# A nanobody against a DUF1491 family protein

The target is a DUF1491 family protein from Rhodobacterales, or possibly one domain of it. The site takes in its N-terminal segment, several strands and loops, and parts of its helices. The binder is a 126-residue nanobody.

Target sequence: MNVRITTEFWISAYRKRLQLLEIPAFVVKKGDDTAGSILIKLNRLDGNAELFHRTLNENFDREWTLFSAASETEIDNTITQQLKFDADLWVLEVEDKNGRHLLDDKSLNA

Starting binder: DVQLVESGGGLVQAGGSLRLSCAASGFTFRSYIMYWGRQAPGKGREWVSGIEKLFGTTAYASSVKGRFTISRDNAKNTLYLQMNNLKPEDTALYYCVKEREPPEFLLSRDEALFYWGQGTQVTVSS

A model of the two together, with the target as the first chain:
């Protein structure tokens, strides 16, 4: 099945799903609408954060994976370094003390 | 025009090593996920390795994991595959592969959605 969606469309759908559960989510950096990469920062609201990105698995399908879990300051430094070299990068911040990022939903991985 | 030119193939004995290179032009190299694919005699094409554009994270087919290393040099627009501990079953035509025009969320791996180079032959003798 050849289904293509743009980065902007995916982000819109993701934010709507978070909104339905009343989980705050913010576009920290707008990237390229068509093919921009995405970093998702999950802010635990306790000084710690988790950074998620998409990676290829052994079947060469892309899935959301945890890149790093660290202090929010350390996560922000990682994001800042990536933004220096990739103007097309999207960065979203999701705020939930219980860690509900919704990236484990299989419909988002398809 | 997109061009992917592989080099570094050859004849090597089992247990040996080779390093493949792919010179890329005609697109903004750093903005694309890049892959190595291969086609063994009498078999279909298979994915060997991929490297992400973000953080440079990598993926490998189980048959090559631990023996092959993909890397990229964005300043030189070059993709590499270091192949160690080569086995006769690694004998194949190896291709540099680029996504054609990716939306970030490509839901299939139809070959029409990728550019494949001409390939470089790797032959591993026992």
């Amino acid at each position: 099945m050849n289904v293509r969606i743009t980065t902007e469309f995916w982000i819109s759908a993701y934010r709507k799903r978070l909104q339905l559960l009343e989980i705050p989510a913010f576009v920290v950096k707008k990237g390229d609408d068509t093919a921009g990469s995405i970093l998702i920062k999950l802010n635990r609201l306790d000084g710690n954060a988790e950074l998620f990105h998409r990676t290829l698995n052994e079947n060469f399908d892309r899935e959301w994976t945890l890149f790093s879990a660290a202090s929010e300051t350390e996560i922000d430094n990682t994001i800042t370094q990536q933004l220096k070299f990739d103007a097309d990068l999207w960065v979203l911040e999701v705020e939930d003390k219980n860690g509900r990022h919704l990236l484990d939903d299989k419909s988002l991985n398809a | 025009d997109v061009q992917l030119v592989e080099s570094g193939g050859g004849l090597v004995q089992a247990g040996g090593s080779l390093r493949l290179s792919c010179a890329a032009s005609g697109f903004t190299f750093r903005s694309y996920i890049m892959y190595w694919g291969r086609q063994a005699p009498g078999k279909g094409r298979e994915w060997v390795s991929g490297i992400e554009k973000l953080f440079g994270t990598t993926a490998y087919a189980s048959s090559v994991k631990g023996r092959f290393t993909i890397s990229r040099d964005n300043a030189k627009n070059t993709l590499y595959l270091q192949m160690n501990n080569l086995k006769p079953e690694d004998t194949a035509l190896y291709y540099c592969v680029k996504e054609r025009e990716p939306p970030e969320f490509l839901l299939s791996r139809d070959e029409a959605l990728f550019y494949w180079g001409q390939g470089t032959q790797v032959t591993v003798s026992s």

Every structure here, and every verdict on whether binding rises, falls or holds, is computed rather than measured. Numbering runs sequentially along each chain and follows no antibody scheme. Each variant makes replacements in the parent, the best design so far, and is compared with it.

## CDR2 and CDR1

Does the L54F variant bind the target more tightly than the parent?

Prediction: No, binding is weaker. In CDR2, L54 rests against target S37, L39 and L89. Phenylalanine keeps S37 and L89 but trades L39 for the polar Q82 and D86, probably poorer company for a nonpolar ring. The parent stays.

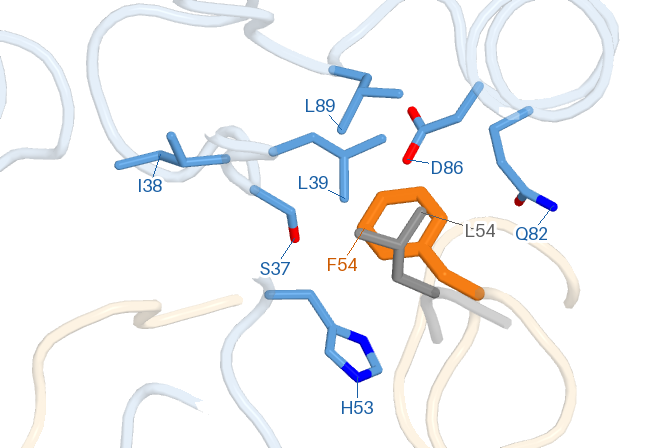
L54F near target S37, L39, Q82, D86 and L89, with the old side chain gray, the new one orange and target residues blue. Dashes in these pictures mark polar contacts in a single prediction; the description keeps to bonds found in a majority of the models.

In which direction do L54F and L113M together push binding?

Prediction: Downward. F54 again leaves target L39 for Q82 and D86. In CDR3, L113 only grazes target N2 and R4, and methionine grazes just R4. L54F is unfavorable alone, and L113M does not rescue it.

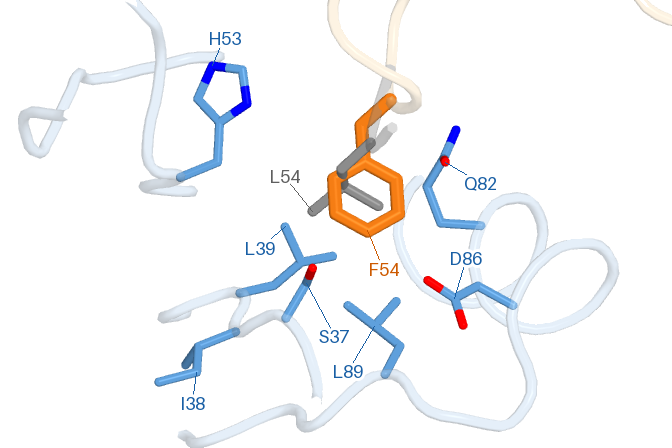
L54F among target S37, L39, Q82, D86 and L89.

What happens to binding when the binder carries Y35V?

Prediction: It probably deteriorates. Y35, in CDR1, lies against target L56 and F60, whereas valine scarcely reaches F60. The shorter side chain apparently leaves this hydrophobic patch poorly covered, and tyrosine is retained.

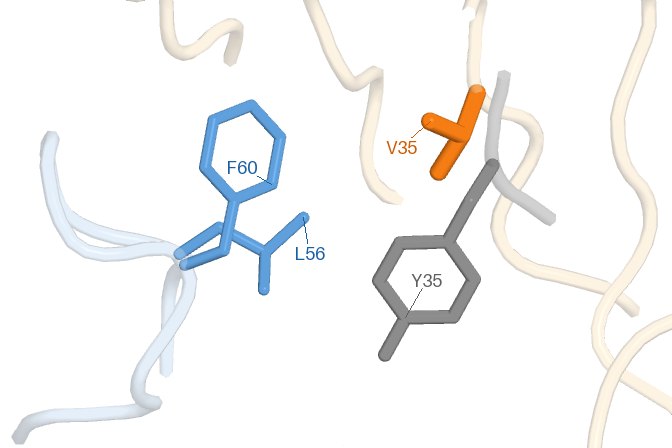
Y35V beside target L56 and F60.

## CDR2 and CDR3 together

Could F55L with R109W give the binder a tighter hold?

Prediction: No, a far looser one. F55, in CDR2, nestles among target L39, H53, F67, T78 and Q82, and leucine loses L39 and T78. R109, in CDR3, leans on target F60 and hydrogen-bonds to its backbone; tryptophan gives up both for target V3. The whole binder also shifts, and the damage cannot be assigned to either replacement alone.

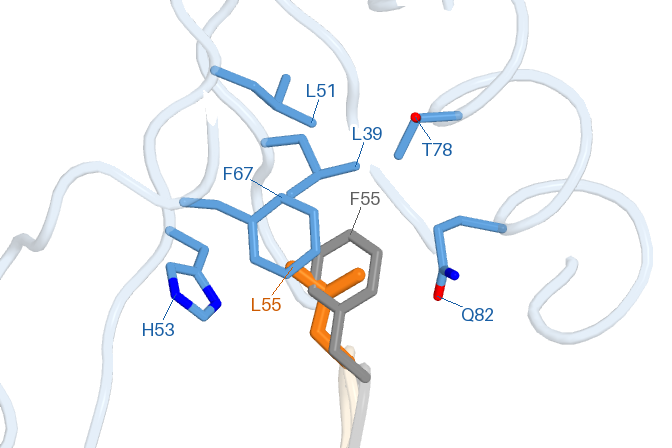
F55L among target L39, H53, F67, T78 and Q82.

Does a variant with I51W and E101G bind more tightly than the parent?

Prediction: No, it binds more weakly. I51 in CDR2 brushes target L56, and E101 in CDR3 brushes target R4; neither new residue makes steady contact. Salt bridges appear from binder K53 to target D86 and from binder E99 to target R62, while binder L106 leaves target R4. These mixed changes do not clearly explain the decline.

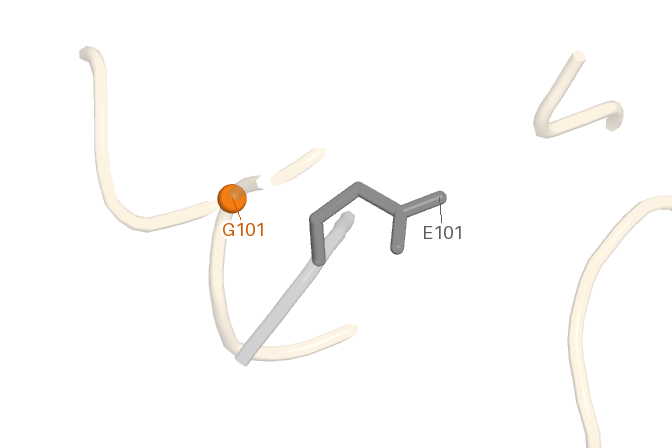
E101G, with no target residue near enough to draw.

Which way do L54A and F105Y move binding?

Prediction: Sharply downward. Alanine at 54 loses target L39 and L89 and hardly meets S37. F105, in CDR3, sits among target I5, T7, W10, I38 and R54, but tyrosine finds no lasting contact there. A hydroxyl may be hard to accommodate in this largely nonpolar pocket, although the pairing leaves each replacement's share unknown.

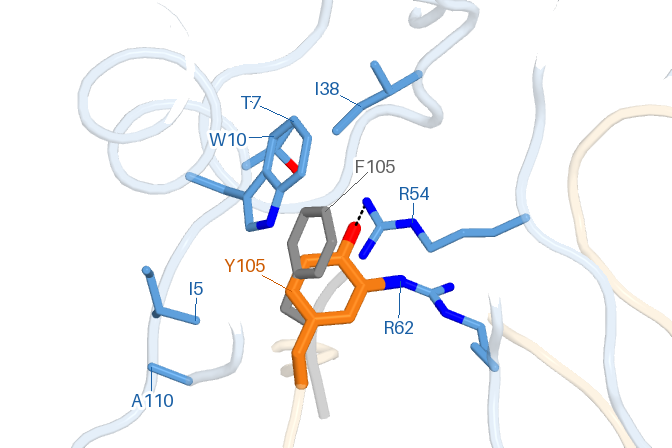
F105Y with target I5, T7, W10, I38 and R54.

## Around the edge of the interface

What becomes of binding with F29I and T58P?

Prediction: It probably improves. Neither position 29 in CDR1 nor 58 in CDR2 steadily touches the target, before or after. Elsewhere, binder A61 settles against target F60, binder L107 meets target I5, and binder E99 forms a salt bridge with target R4, which binder L106 leaves. An indirect effect on loop shape is plausible, since proline restricts the backbone, but neither replacement is tested alone. This variant becomes the parent.

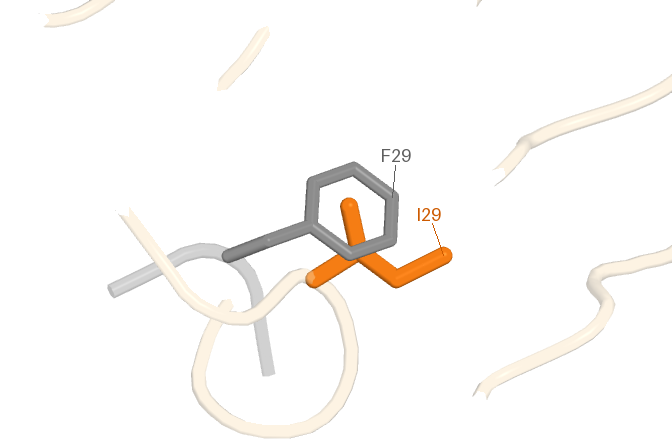
F29I, with no target residue within drawing range.

Could E99L with A112S tighten the hold on the target?

Prediction: Yes, the hold is tighter. Both lie in CDR3. Leucine gives up the salt bridge from E99 to target R4, while serine lightly touches target N2, which alanine did not. Binder E101 takes over the bridge to R4, and binder E52 regains a hydrogen bond to the target L56 backbone and a salt bridge with target R62. The gain may come from this rearrangement. Both replacements are carried forward.

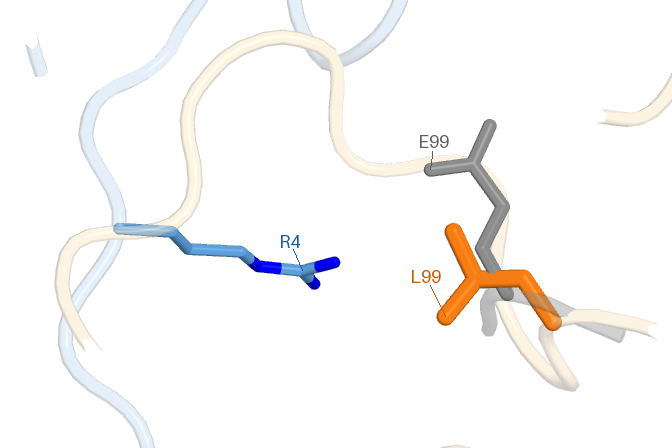
E99L beside target R4.

Does the R100K variant bind more tightly than the parent?

Prediction: No, binding is essentially unchanged. This CDR3 position keeps its positive charge, and neither side chain holds a contact with the target. The bridge from binder E101 to target R4 disappears at no evident cost, suggesting it is dispensable. The parent keeps R100.

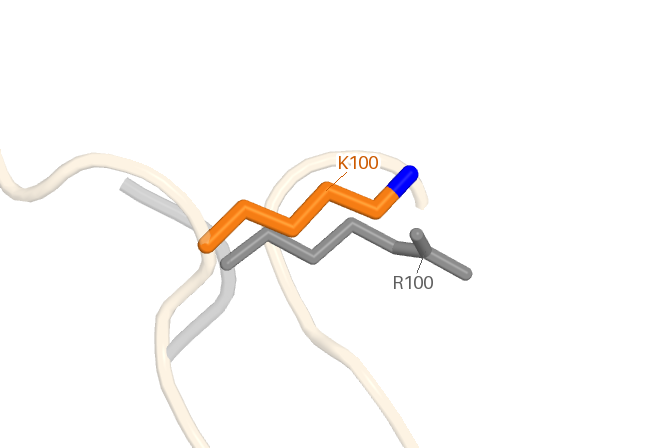
R100K, with no target residue close enough to show.

## Side chains of CDR2 and CDR3

In which direction does F55L alone push binding?

Prediction: Downward. Leucine still meets target H53, F67 and Q82 but again loses L39 and T78. Binder L54 and E104 also lose their contacts with target S37. Hydrophobicity alone seems insufficient here: the pocket appears to need the breadth of the phenyl ring.

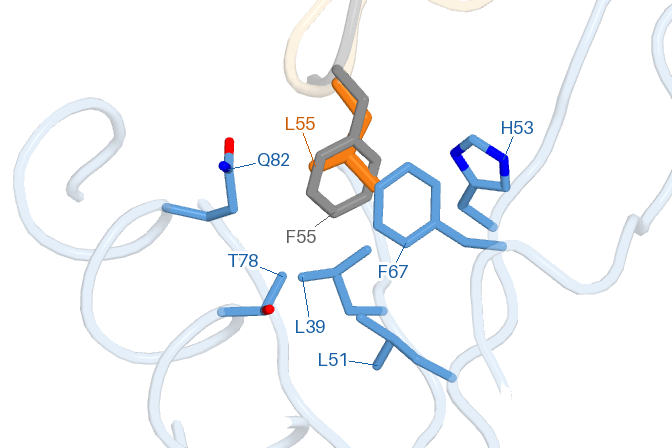
F55L surrounded by target L39, H53, F67, T78 and Q82.

What happens to binding when the binder carries L106Q?

Prediction: It probably stays level. In this parent, L106 of CDR3 only skims target N2, V3, R4 and A110, and glutamine skims all but N2. With so little packing to lose, a polar side chain seems tolerated, but it is not adopted.

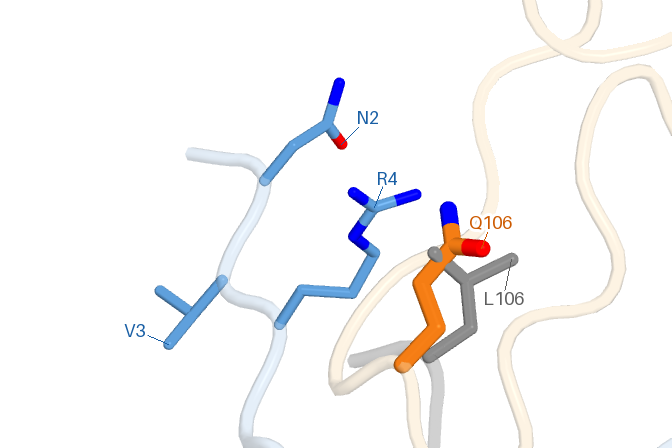
L106Q near target N2, V3 and R4.

Could L54F give the present parent a tighter hold?

Prediction: No, a looser one. Here L54 contacts target S37, L39 and L89, and its backbone hydrogen-bonds to target Q82. Phenylalanine gives up all of these and lies against Q82 and D86 instead. Binder R30 also loses a hydrogen bond to Q82. Every L54F variant loses L39, suggesting that the ring cannot sit where leucine does.

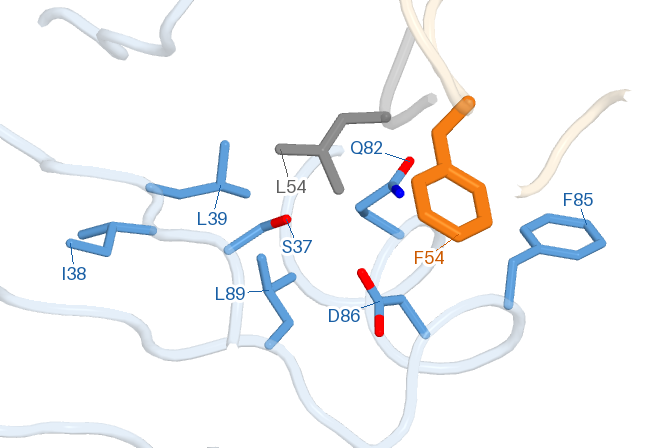
L54F with target S37, L39, Q82, D86 and L89.

Does I51W on its own make the binder bind more tightly?

Prediction: No, binding is weaker. Isoleucine and tryptophan both merely brush target L56. The neighboring binder E52 loses its hydrogen bond to the L56 backbone, and binder R30 loses its bond to target Q82, despite a new bond from binder R109 to the target N59 backbone. The bulky ring may disturb the way CDR2 is supported.

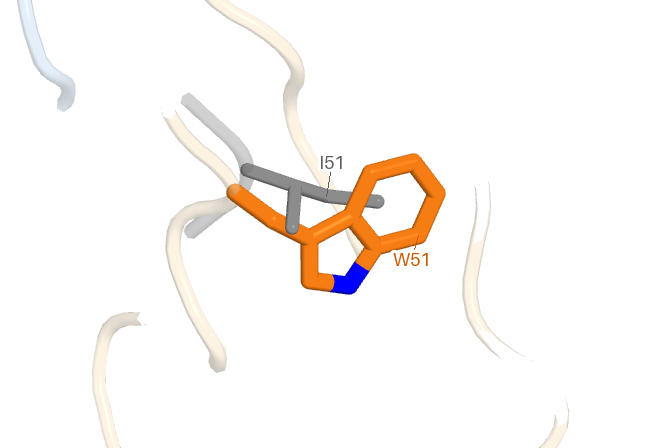
I51W, with no target residue near enough to appear.

Where do F55Y and R109M take binding?

Prediction: Steeply downward. Tyrosine retains target H53, F67, T78 and Q82 but, like leucine, loses L39. Methionine can form neither R109's hydrogen bond to the target F60 backbone nor its salt bridge with target D61, and only grazes target N2. Both variants that replace R109 fare very badly, but both also alter F55, so arginine's own contribution remains uncertain.

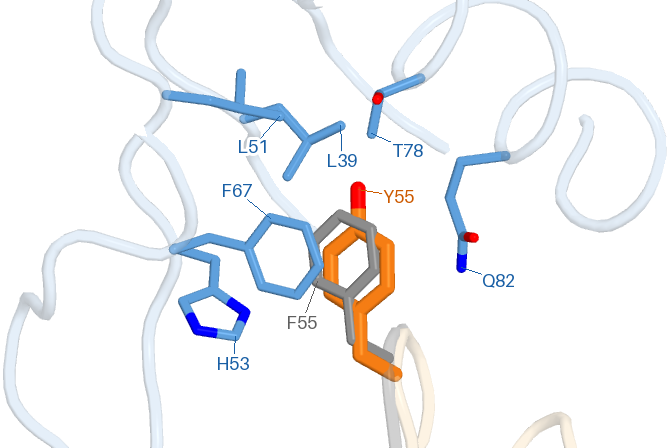
F55Y among target L39, H53, F67, T78 and Q82.

## Along the target's N-terminal segment

How does binding respond to P103A?

Prediction: It probably improves. In the parent, P103 of CDR3 makes only glancing contact with target R4 and R62, whereas alanine sits firmly against R4. Removing the proline ring may let the loop settle more comfortably just ahead of binder E104 and F105. This variant becomes the parent.

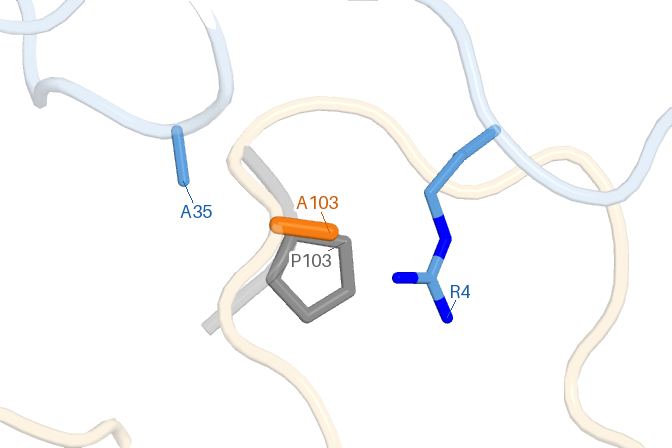
P103A near target R4 and A35.

Could I33V with L107I strengthen the hold?

Prediction: No, the hold stays similar. In CDR1, position 33 exchanges target R62 for L56. In CDR3, position 107 exchanges target I5 for R4, while keeping its packing and backbone hydrogen bond with target V3. These conservative replacements seem to trade comparable contacts, and neither is kept.

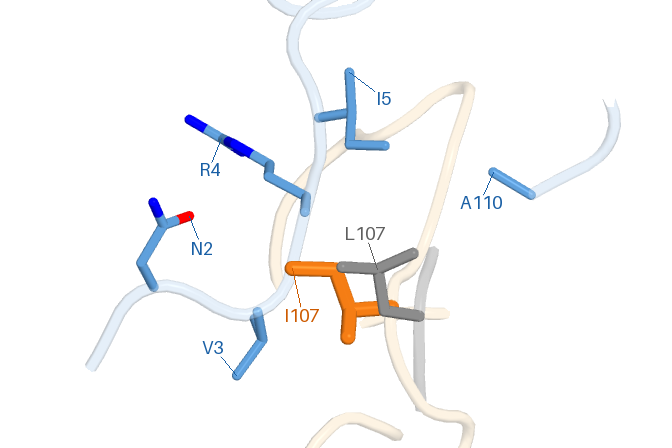
L107I beside target V3, R4 and I5.

## What the target asks of a binder

The best design carries F29I, T58P, E99L, P103A and A112S. It is predicted to bind far better than the starting binder, with a confidently modelled interface.

Final binder: DVQLVESGGGLVQAGGSLRLSCAASGFTIRSYIMYWGRQAPGKGREWVSGIEKLFGTPAYASSVKGRFTISRDNAKNTLYLQMNNLKPEDTALYYCVKLREPAEFLLSRDESLFYWGQGTQVTVSS

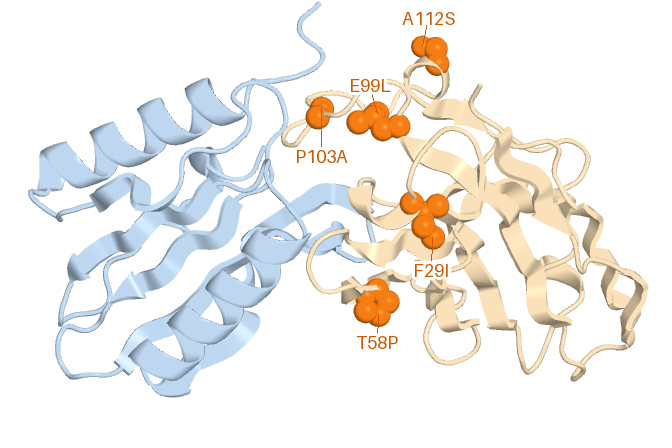
The final complex, with the target pale blue, the binder pale orange and side chains that differ from the start as orange spheres.

In CDR2, the predictions favor leucine at 54 against target S37, L39 and L89, and phenylalanine at 55 in the pocket lined by target L39, H53, F67, T78 and Q82. They also favor the long aromatic reach of binder Y35 over target L56 and F60.

In CDR3, the favored design places F105 among target I5, T7, W10, I38 and R54, while the backbones of binder F105 and L107 pair with target I5 and V3. Charges are complementary: binder E104 meets target R54 and R62, binder E52 also meets R62, and binder R109 meets target D61. None of these binder residues is replaced in isolation, so their importance is inferred.

The predictions argue against extra bulk at binder positions 51 and 54, smaller side chains at 35 and 55, and, less certainly, tyrosine at 55 or 105 and the loss of R109. They tolerate the changes tried at 33, 100, 106 and 107. The predicted gains come from leaving the main contacts in place and adjusting the loops around them, including alanine at 103 against target R4.